# Fitting a minibinder to a mixed surface on (d)CMP kinase

How do you cover a greasy patch that has charges all around it? This site on (d)CMP kinase, from the candidate phyla of bacteria, sets aromatic and aliphatic side chains among lysines, arginines and carboxylates, with a strand running beside its helices. Any binder must displace water here, and polar groups that lose their water generally need new partners.

The target sequence: MIITLSGLPGSGKSTVAKMLAQKLGYRFFSMGDLRGKAALERGLTIDEFNALPENTDIIVDDYQKKLGETEDDLVIDGRISWHFIPKSFKVFLDVDPDVGADRIFAGKRGANRGDEPEYRDAAHVRETLAARVASDTERYKKHYGIDFGDRSVYDLVIDTSSQIPEETADAILAALPAQG

The starting minibinder, 66 residues long: QLIWPRSLTTREDYIRAGMERAGLSREEAARILDASIELAKDSGMDPDQLAFYFFMLVEIRKADRQ

The predicted pose of the binder on its target:
């Protein structure tokens, strides 16, 4: 089967997706990490990269559609990957924004990736991520006519605010439809 | 119906493919390959994951030049 993970910043989406893929013996792909590396290669932040003309989005979109048509046994970490792979089991990882910001600030992953700004404190993370989610929501609505925040489009919604990533991965495993 | 070639095995194979597919310099293709290796390391260095990330980054760079 193909599983797509969407979610809010700080929900642990990438970590959960990797754990889930490992537990299933599935291949893992991250659209966010791919876009982050593409931004870094151009000397841009992710926000600057996302503001570029949409021809880059078309390429990533087309490859996600082809992945869903030609491959199987995948975990796809991508906020809107569910839209391009309609047959996927669609998971949304929710989180309290303050909890999400605290998690990201404690992790400081921006320095290791180089595509994120240097954060002053958790409040700065909260503000930056809120602005990014708003900008991304408007971009997805304009280009695709979708709202990734609409929980009703997903097969499974998990609140991660009080969970560690392994608990979230195990909850997803328990909720998967029976395999043939 | 592969999204990417499955015949590539060496660093040199990837570099030449990036140069041919997108007109990259050797240095540009090497940087993209190194970025792709870093992405694939987080996922256990599956050869299919490496090829996917490499050709995705190459295609993104190619579109940038148009």
């Amino acid at each position: 089967m193909i599983i797509t993970l969407s979610g809010l910043p700080g929900s642990g989406k990438s970590t959960v997706a990797k754990m889930l893929a490992q537990k299933l013996g599935y291949r893992f792909f991250s659209m966010g990490d791919l876009r982050g590396k593409a931004a870094l290669e151009r000397g841009l932040t992710i926000d600057e990269f996302n503001a570029l003309p949409e021809n880059t989005d078309i390429i990533v979109d087309d490859y996600q559609k082809k992945l869903g048509e030609t491959e199987d046994d995948l975990v796809i970490d991508g906020r809107i990957s569910w839209h391009f792979i309609p047959k996927s089991f669609k998971v949304f990882l929710d989180v309290d924004p303050d909890v999400g910001a605290d998690r990201i600030f404690a992790g400081k992953r921006g320095a290791n990736r180089g595509d994120e700004p240097e954060y002053r404190d958790a409040a700065h993370v909260r503000e930056t991520l809120a602005a990014r989610v708003a900008s991304d929501t408007e971009r997805y609505k304009k280009h695709y006519g979708i709202d990734f925040g609409d929980r009703s489009v997903y097969d499974l919604v998990i609140d991660t605010s009080s969970q560690i990533p392994e608990e979230t991965a195990d909850a997803i495993l328990a909720a998967l439809p029976a395999q043939g | 119906q592969l999204i990417w070639p499955r015949s590539l095995t060496t660093r040199e194979d990837y570099i030449r493919a990036g140069m041919e597919r997108a007109g990259l310099s050797r240095e540009e293709a090497a940087r993209i390959l190194d970025a792709s290796i870093e992405l694939a390391k987080d996922s256990g260095m599956d050869p299919d994951q490496l090829a996917f990330y490499f050709f995705m980054l190459v295609e993104i760079r190619k579109a940038d030049r148009q």

Every structure and verdict below is computed, and none comes from an assay. The variants form a ranked series, each made from the best design so far, the incumbent, and compared with it. Replacements are always in the binder.

## The polar rim

Q: Could you tell me whether D to S at position 48 improves affinity for the target?

A: Yes, predicted affinity improves. Binder D48, in helix 3, forms a salt bridge with target R27, and serine offers a hydrogen bond instead. Binder Y53 also gains contact with target F29. A small neutral group may be cheaper to strip of water here than a carboxylate. S48 is carried forward.

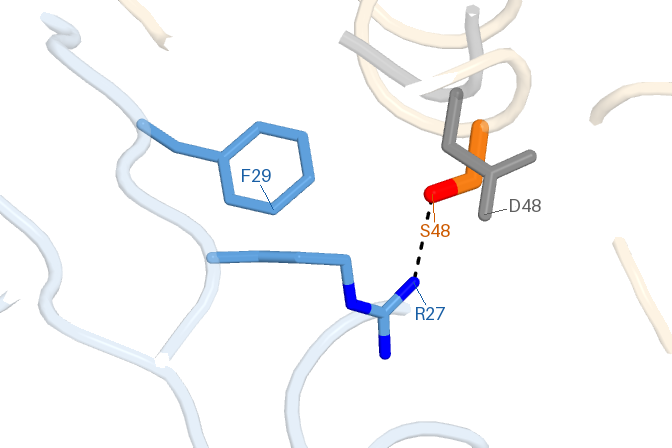
D to S at position 48 beside target R27 and F29, with the old side chain in gray, the new one in orange and target residues in blue. In every panel, a dashed line is a polar contact in that particular model; the text follows the consensus of the predictions, so the two can differ.

Q: Is the variant with D to E at position 64 a worse binder than the incumbent?

A: No, it is predicted to be about equivalent. Either acid in helix 3 rests against target R42 and forms a salt bridge with it, so the pairing seems to tolerate the extra length. The incumbent keeps D64.

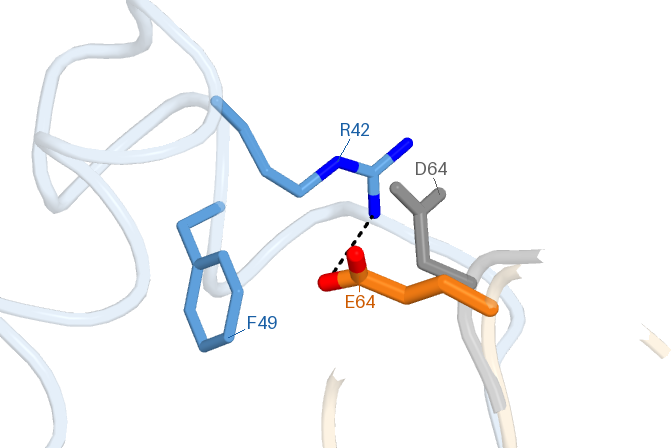
D to E at position 64, with target R42 and F49.

Q: With R to K at position 21, is binding tightened or loosened?

A: Seemingly neither, in the prediction. Binder R21 reaches from helix 1 to hydrogen-bond with target Y63, while lysine only grazes it. That bond apparently adds little in this setting, and R21 stays.

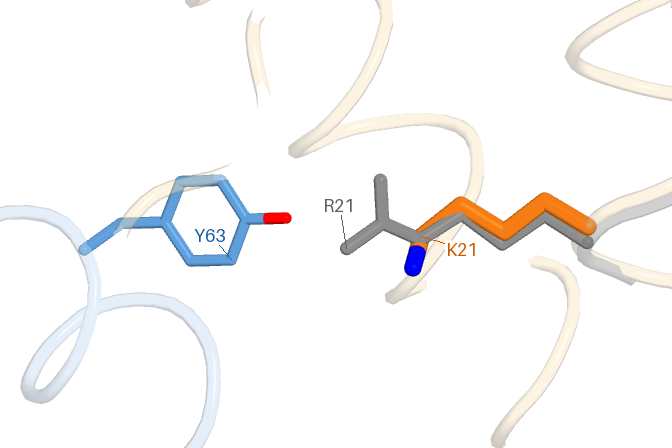
R to K at position 21, with target Y63.

## Around target L34 and Y63

Q: Does L to H at position 39 improve affinity?

A: No, predicted affinity drops sharply. Binder L39, in helix 2, lies against target D33, L34 and K37. With histidine, the complex cannot be placed reliably, so there are no new contacts to interpret. A polar ring may be a poor substitute for leucine's hydrocarbon surface. L39 stays.

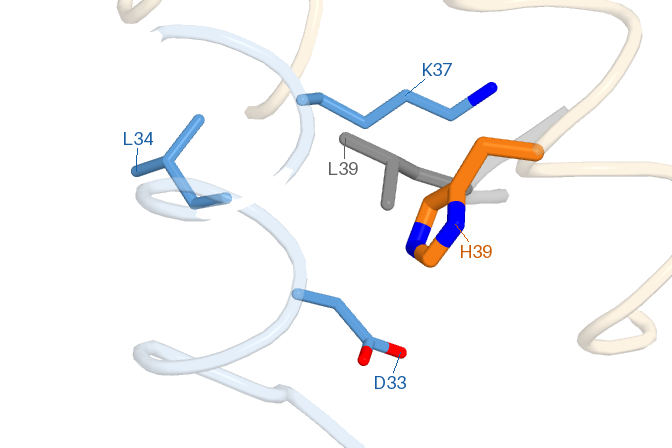
L to H at position 39, with target D33, L34 and K37.

Q: Does M to V at position 56 make a worse binder than the incumbent?

A: No, it is predicted to be far better. Binder M56, in helix 3, touches target L34, V60 and Y63, and valine keeps only L34 and Y63. The binder's N-terminal loop also shifts: L2 meets target D62 and Y63, W4 meets target K66, and I3 leaves target Y63 and K66. A compact side chain may let the surrounding surfaces settle together more comfortably. V56 joins the incumbent.

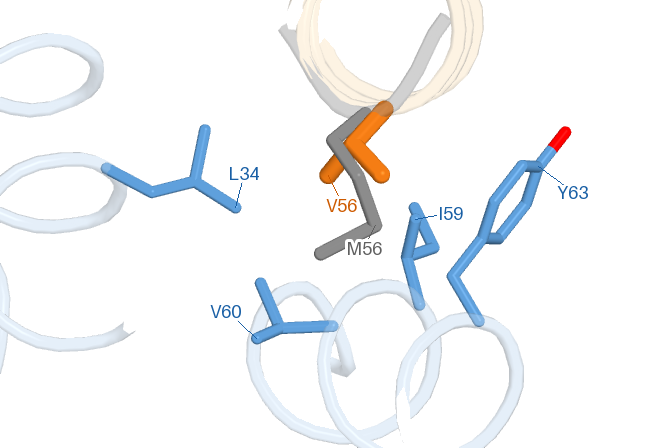
M to V at position 56, with target L34, I59, V60 and Y63.

Q: Does F to T at position 52 tighten binding or loosen it?

A: It loosens it greatly, by the look of the prediction. Binder F52, in helix 3, nestles among target F29, M31, Y63 and L67. Threonine reaches only F29 and Y63, and binder W4 loses target Y63, K66 and L67. A new hydrogen bond from binder S43 to the target F28 backbone seems poor compensation for an underfilled hydrophobic patch. F52 stays.

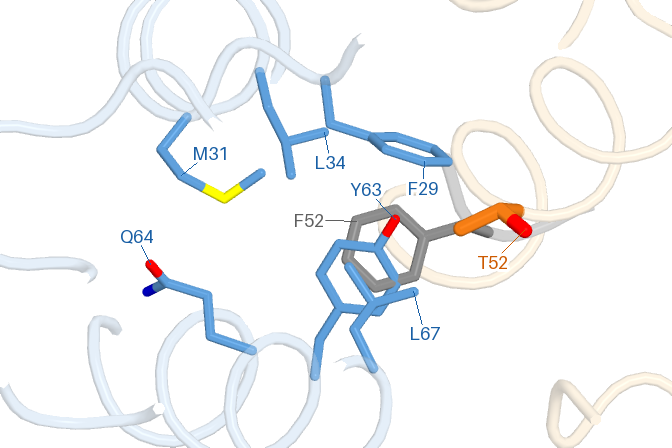
F to T at position 52, with target F29, M31, Y63 and L67.

Q: Would you expect F to I at position 52 to improve affinity?

A: No, computed affinity falls steeply. Isoleucine holds target F29 and L67 but gives up M31 and Y63, and binder R6 loses its hydrogen bond to target T70. Taken with threonine, this suggests that the site needs the breadth of the ring as well as its greasiness. The incumbent is unchanged.

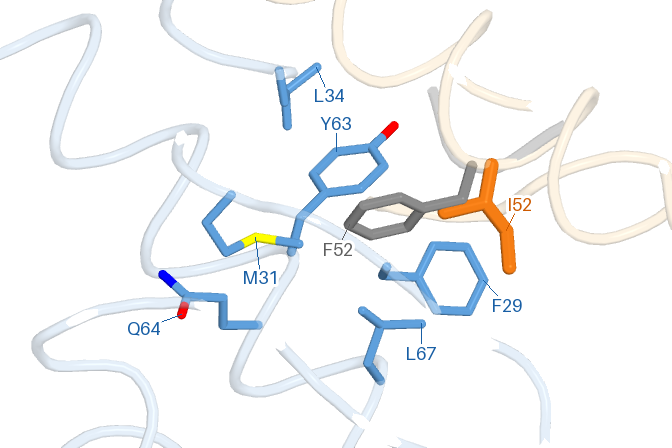
F to I at position 52, with target F29, M31, Y63 and L67.

Q: Is the variant with V to L at position 56 and I to F at position 60 worse than the incumbent?

A: Yes, its modelled binding is worse. Both helix 3 residues touch more of the target: L56 adds target I59 and V60, while F60 keeps target T56 and I59 and adds A38, F49 and V60. Meanwhile, binder L2 loses its contacts and I3 returns to target Y63 and K66, as with methionine at 56. The added bulk may prop the surfaces apart, though neither replacement can be blamed alone. Neither is kept.

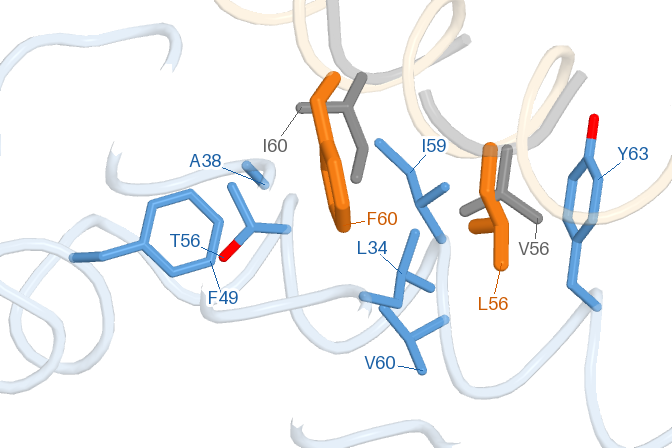
V to L at position 56 and I to F at position 60, with target L34, A38, F49, T56, I59, V60 and Y63.

Q: With A to Y at position 35 and V to W at position 56, is binding tightened or loosened?

A: Much loosened, as modelled. In helix 2, binder A35 touches target K37, and tyrosine extends to L40 and E41. Tryptophan at 56 adds target M31, Q64 and L67 to valine's contacts. However, binder W4 loses target K66 and L67, and R6 loses its bond to target T70. Crowding at 56 would fit the methionine and leucine results, but the tyrosine may contribute too. A35 and V56 stay.

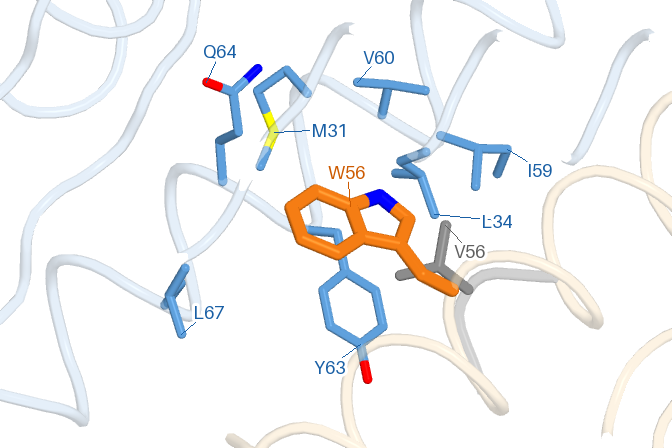
V to W at position 56, with target M31, L34, Y63, Q64 and L67.

## The target strand and binder helix 3

Q: Can you tell me whether D to V at position 46 improves affinity?

A: No, predicted affinity drops. This binder loop residue leans on target R27 either way, but valine removes a negative charge near the arginine, which may be part of the cost. Farther off, binder R6 loses its bond to target T70, and binder A35 leaves target K37. D46 stays.

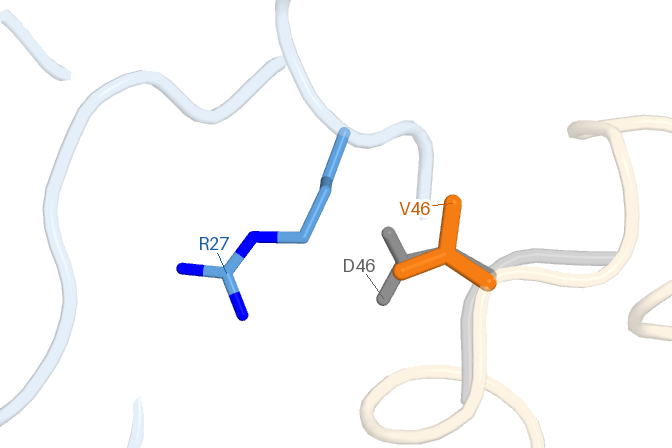
D to V at position 46, with target R27.

Q: Is Y to I at position 53 worse for binding than the incumbent's tyrosine?

A: Yes, it is predicted to be worse. Binder Y53, in helix 3, covers target F29 and L34 and hydrogen-bonds to the backbone of target S30. Isoleucine merely brushes L34. Nearby, binder S43 gains a bond to target D33, while D42 loses its salt bridge to target K18. Tyrosine probably suits this spot because it supplies both a packing surface and a polar tip. It is retained.

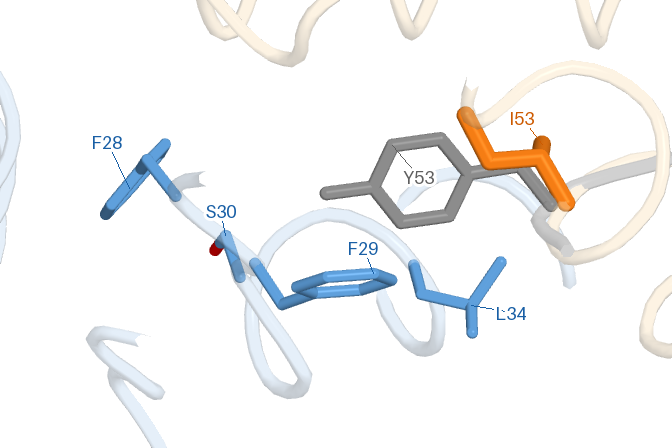
Y to I at position 53, with target F28, F29, S30 and L34.

Q: Does K to R at position 62 tighten or loosen binding?

A: Neither, as far as the computation shows. Although this position is in helix 3, neither side chain makes a lasting contact with the target, and the charge is conserved. K62 stays.

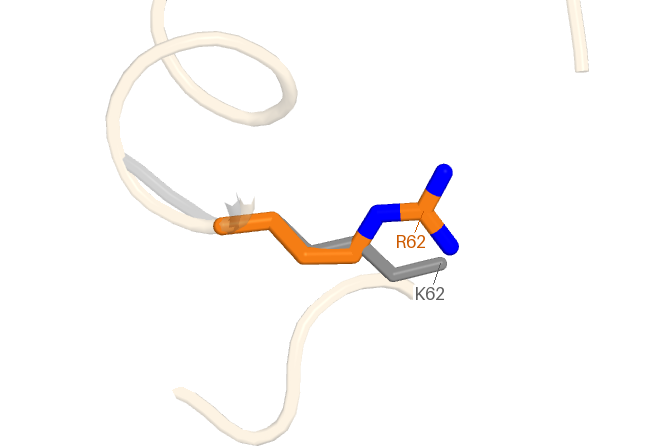
K to R at position 62, with no target residue near enough to draw.

Q: Does Q to R at position 49 raise affinity?

A: No, predicted affinity is steady. Binder Q49, in helix 3, hydrogen-bonds to the backbone of target F28 and rests on F29. Arginine preserves both interactions and adds packing against F28, with no evident benefit. The incumbent keeps Q49.

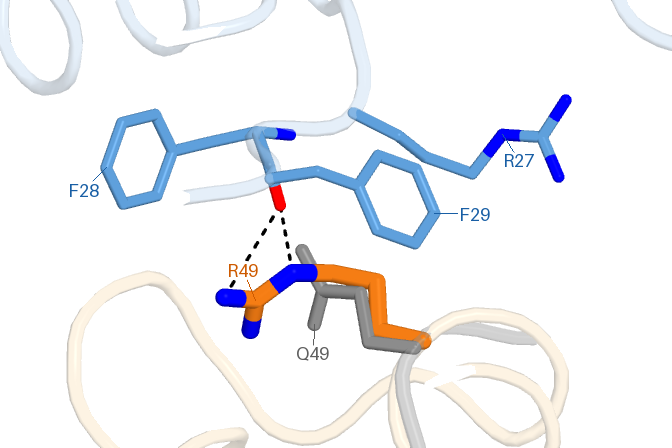
Q to R at position 49, with target R27, F28 and F29.

## Along the face of helix 3

Q: Is the variant with E to D at position 59 and I to V at position 60 worse than the incumbent?

A: No, it is predicted to bind better. Binder E59 lies against target I59 and Y63, whereas aspartate leaves I59 and adds a hydrogen bond to Y63. Valine at 60 keeps isoleucine's contacts with target T56 and I59. Target Y63 also gains hydrogen bonds with binder R21 and the backbone of binder F55, which now packs against it. Shorter side chains may allow a snugger fit around this tyrosine, but the credit belongs to the pair. Both are carried forward.

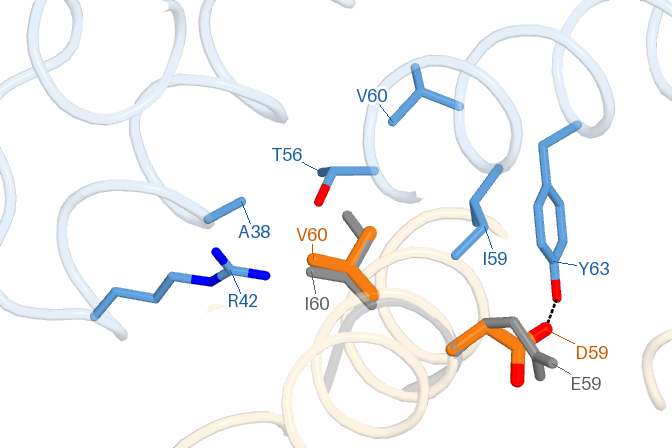
E to D at position 59 and I to V at position 60, with target T56, I59, V60 and Y63.

Q: With Y to S at position 53 and V to I at position 60, is binding tighter or looser?

A: Far looser, the prediction suggests. Serine gives up tyrosine's contact with target F29 and its bond to the S30 backbone, and scarcely reaches L34. Isoleucine at 60 keeps target T56 and I59 and adds A38. Losing the tyrosine is a plausible cause, given the earlier result at 53, but this variant does not separate the replacements. Binder Y53 and V60 stay.

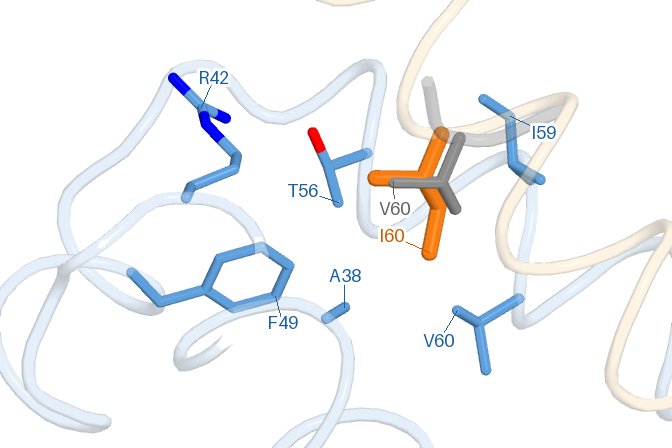
V to I at position 60, with target A38, T56 and I59.

Q: Could you tell me whether Q to D at position 49 improves affinity?

A: No, predicted affinity drops a long way. Aspartate still touches target F29 and gains a salt bridge with target R27, but the hydrogen bond to the F28 backbone disappears, as does binder S43's contact with F28. Glutamine and arginine can both donate a hydrogen bond and a charged aspartate side chain cannot, which may explain the difference. Q49 stays.

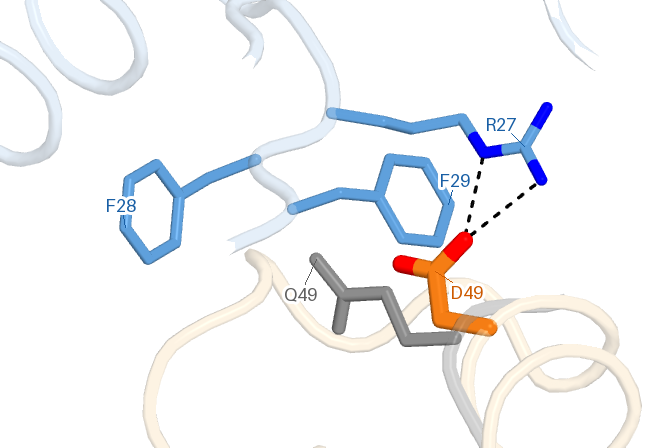
Q to D at position 49, with target R27, F28 and F29.

## The whole interface

The best design in the series carries D to S at position 48, M to V at position 56, E to D at position 59 and I to V at position 60. It ranks far above the start, and its interface is predicted with confidence.

Its sequence: QLIWPRSLTTREDYIRAGMERAGLSREEAARILDASIELAKDSGMDPSQLAFYFFVLVDVRKADRQ

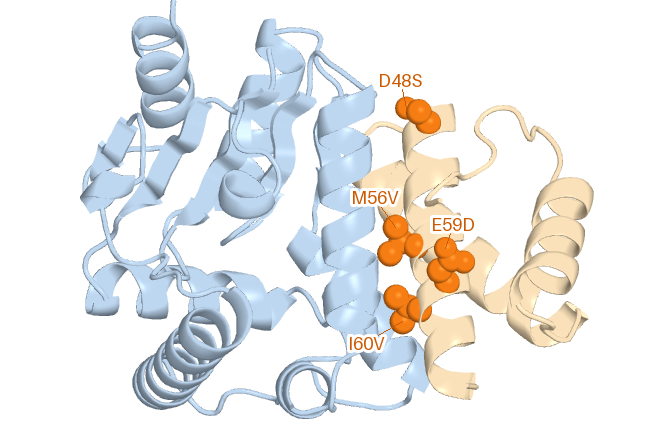
The final complex, with the target in pale blue, the binder in pale orange and side chains that differ from the start as orange spheres.

The predictions favor an interface carried by binder helix 3. Position 52 wants a broad aromatic ring against target F29, M31, Y63 and L67. Position 53 wants tyrosine, which combines packing with a bond to the target S30 backbone, and position 49 wants a donor such as glutamine or arginine for the target F28 backbone. From helix 2, leucine at 39 supports these contacts beside target L34.

Farther along helix 3, the predictions favor compact residues: valine at 56, and aspartate at 59 paired with valine at 60. Near target R27, they prefer serine at 48 and aspartate at 46. Replacements that conserve charge at 21, 62 and 64 make little difference.

On this computed evidence, avoid shrinking the aromatics at 52 and 53, adding bulk around 56, or placing histidine at 39, valine at 46 or aspartate at 49. An extra contact or salt bridge is worth judging by what the rest of the interface gives up to make room for it.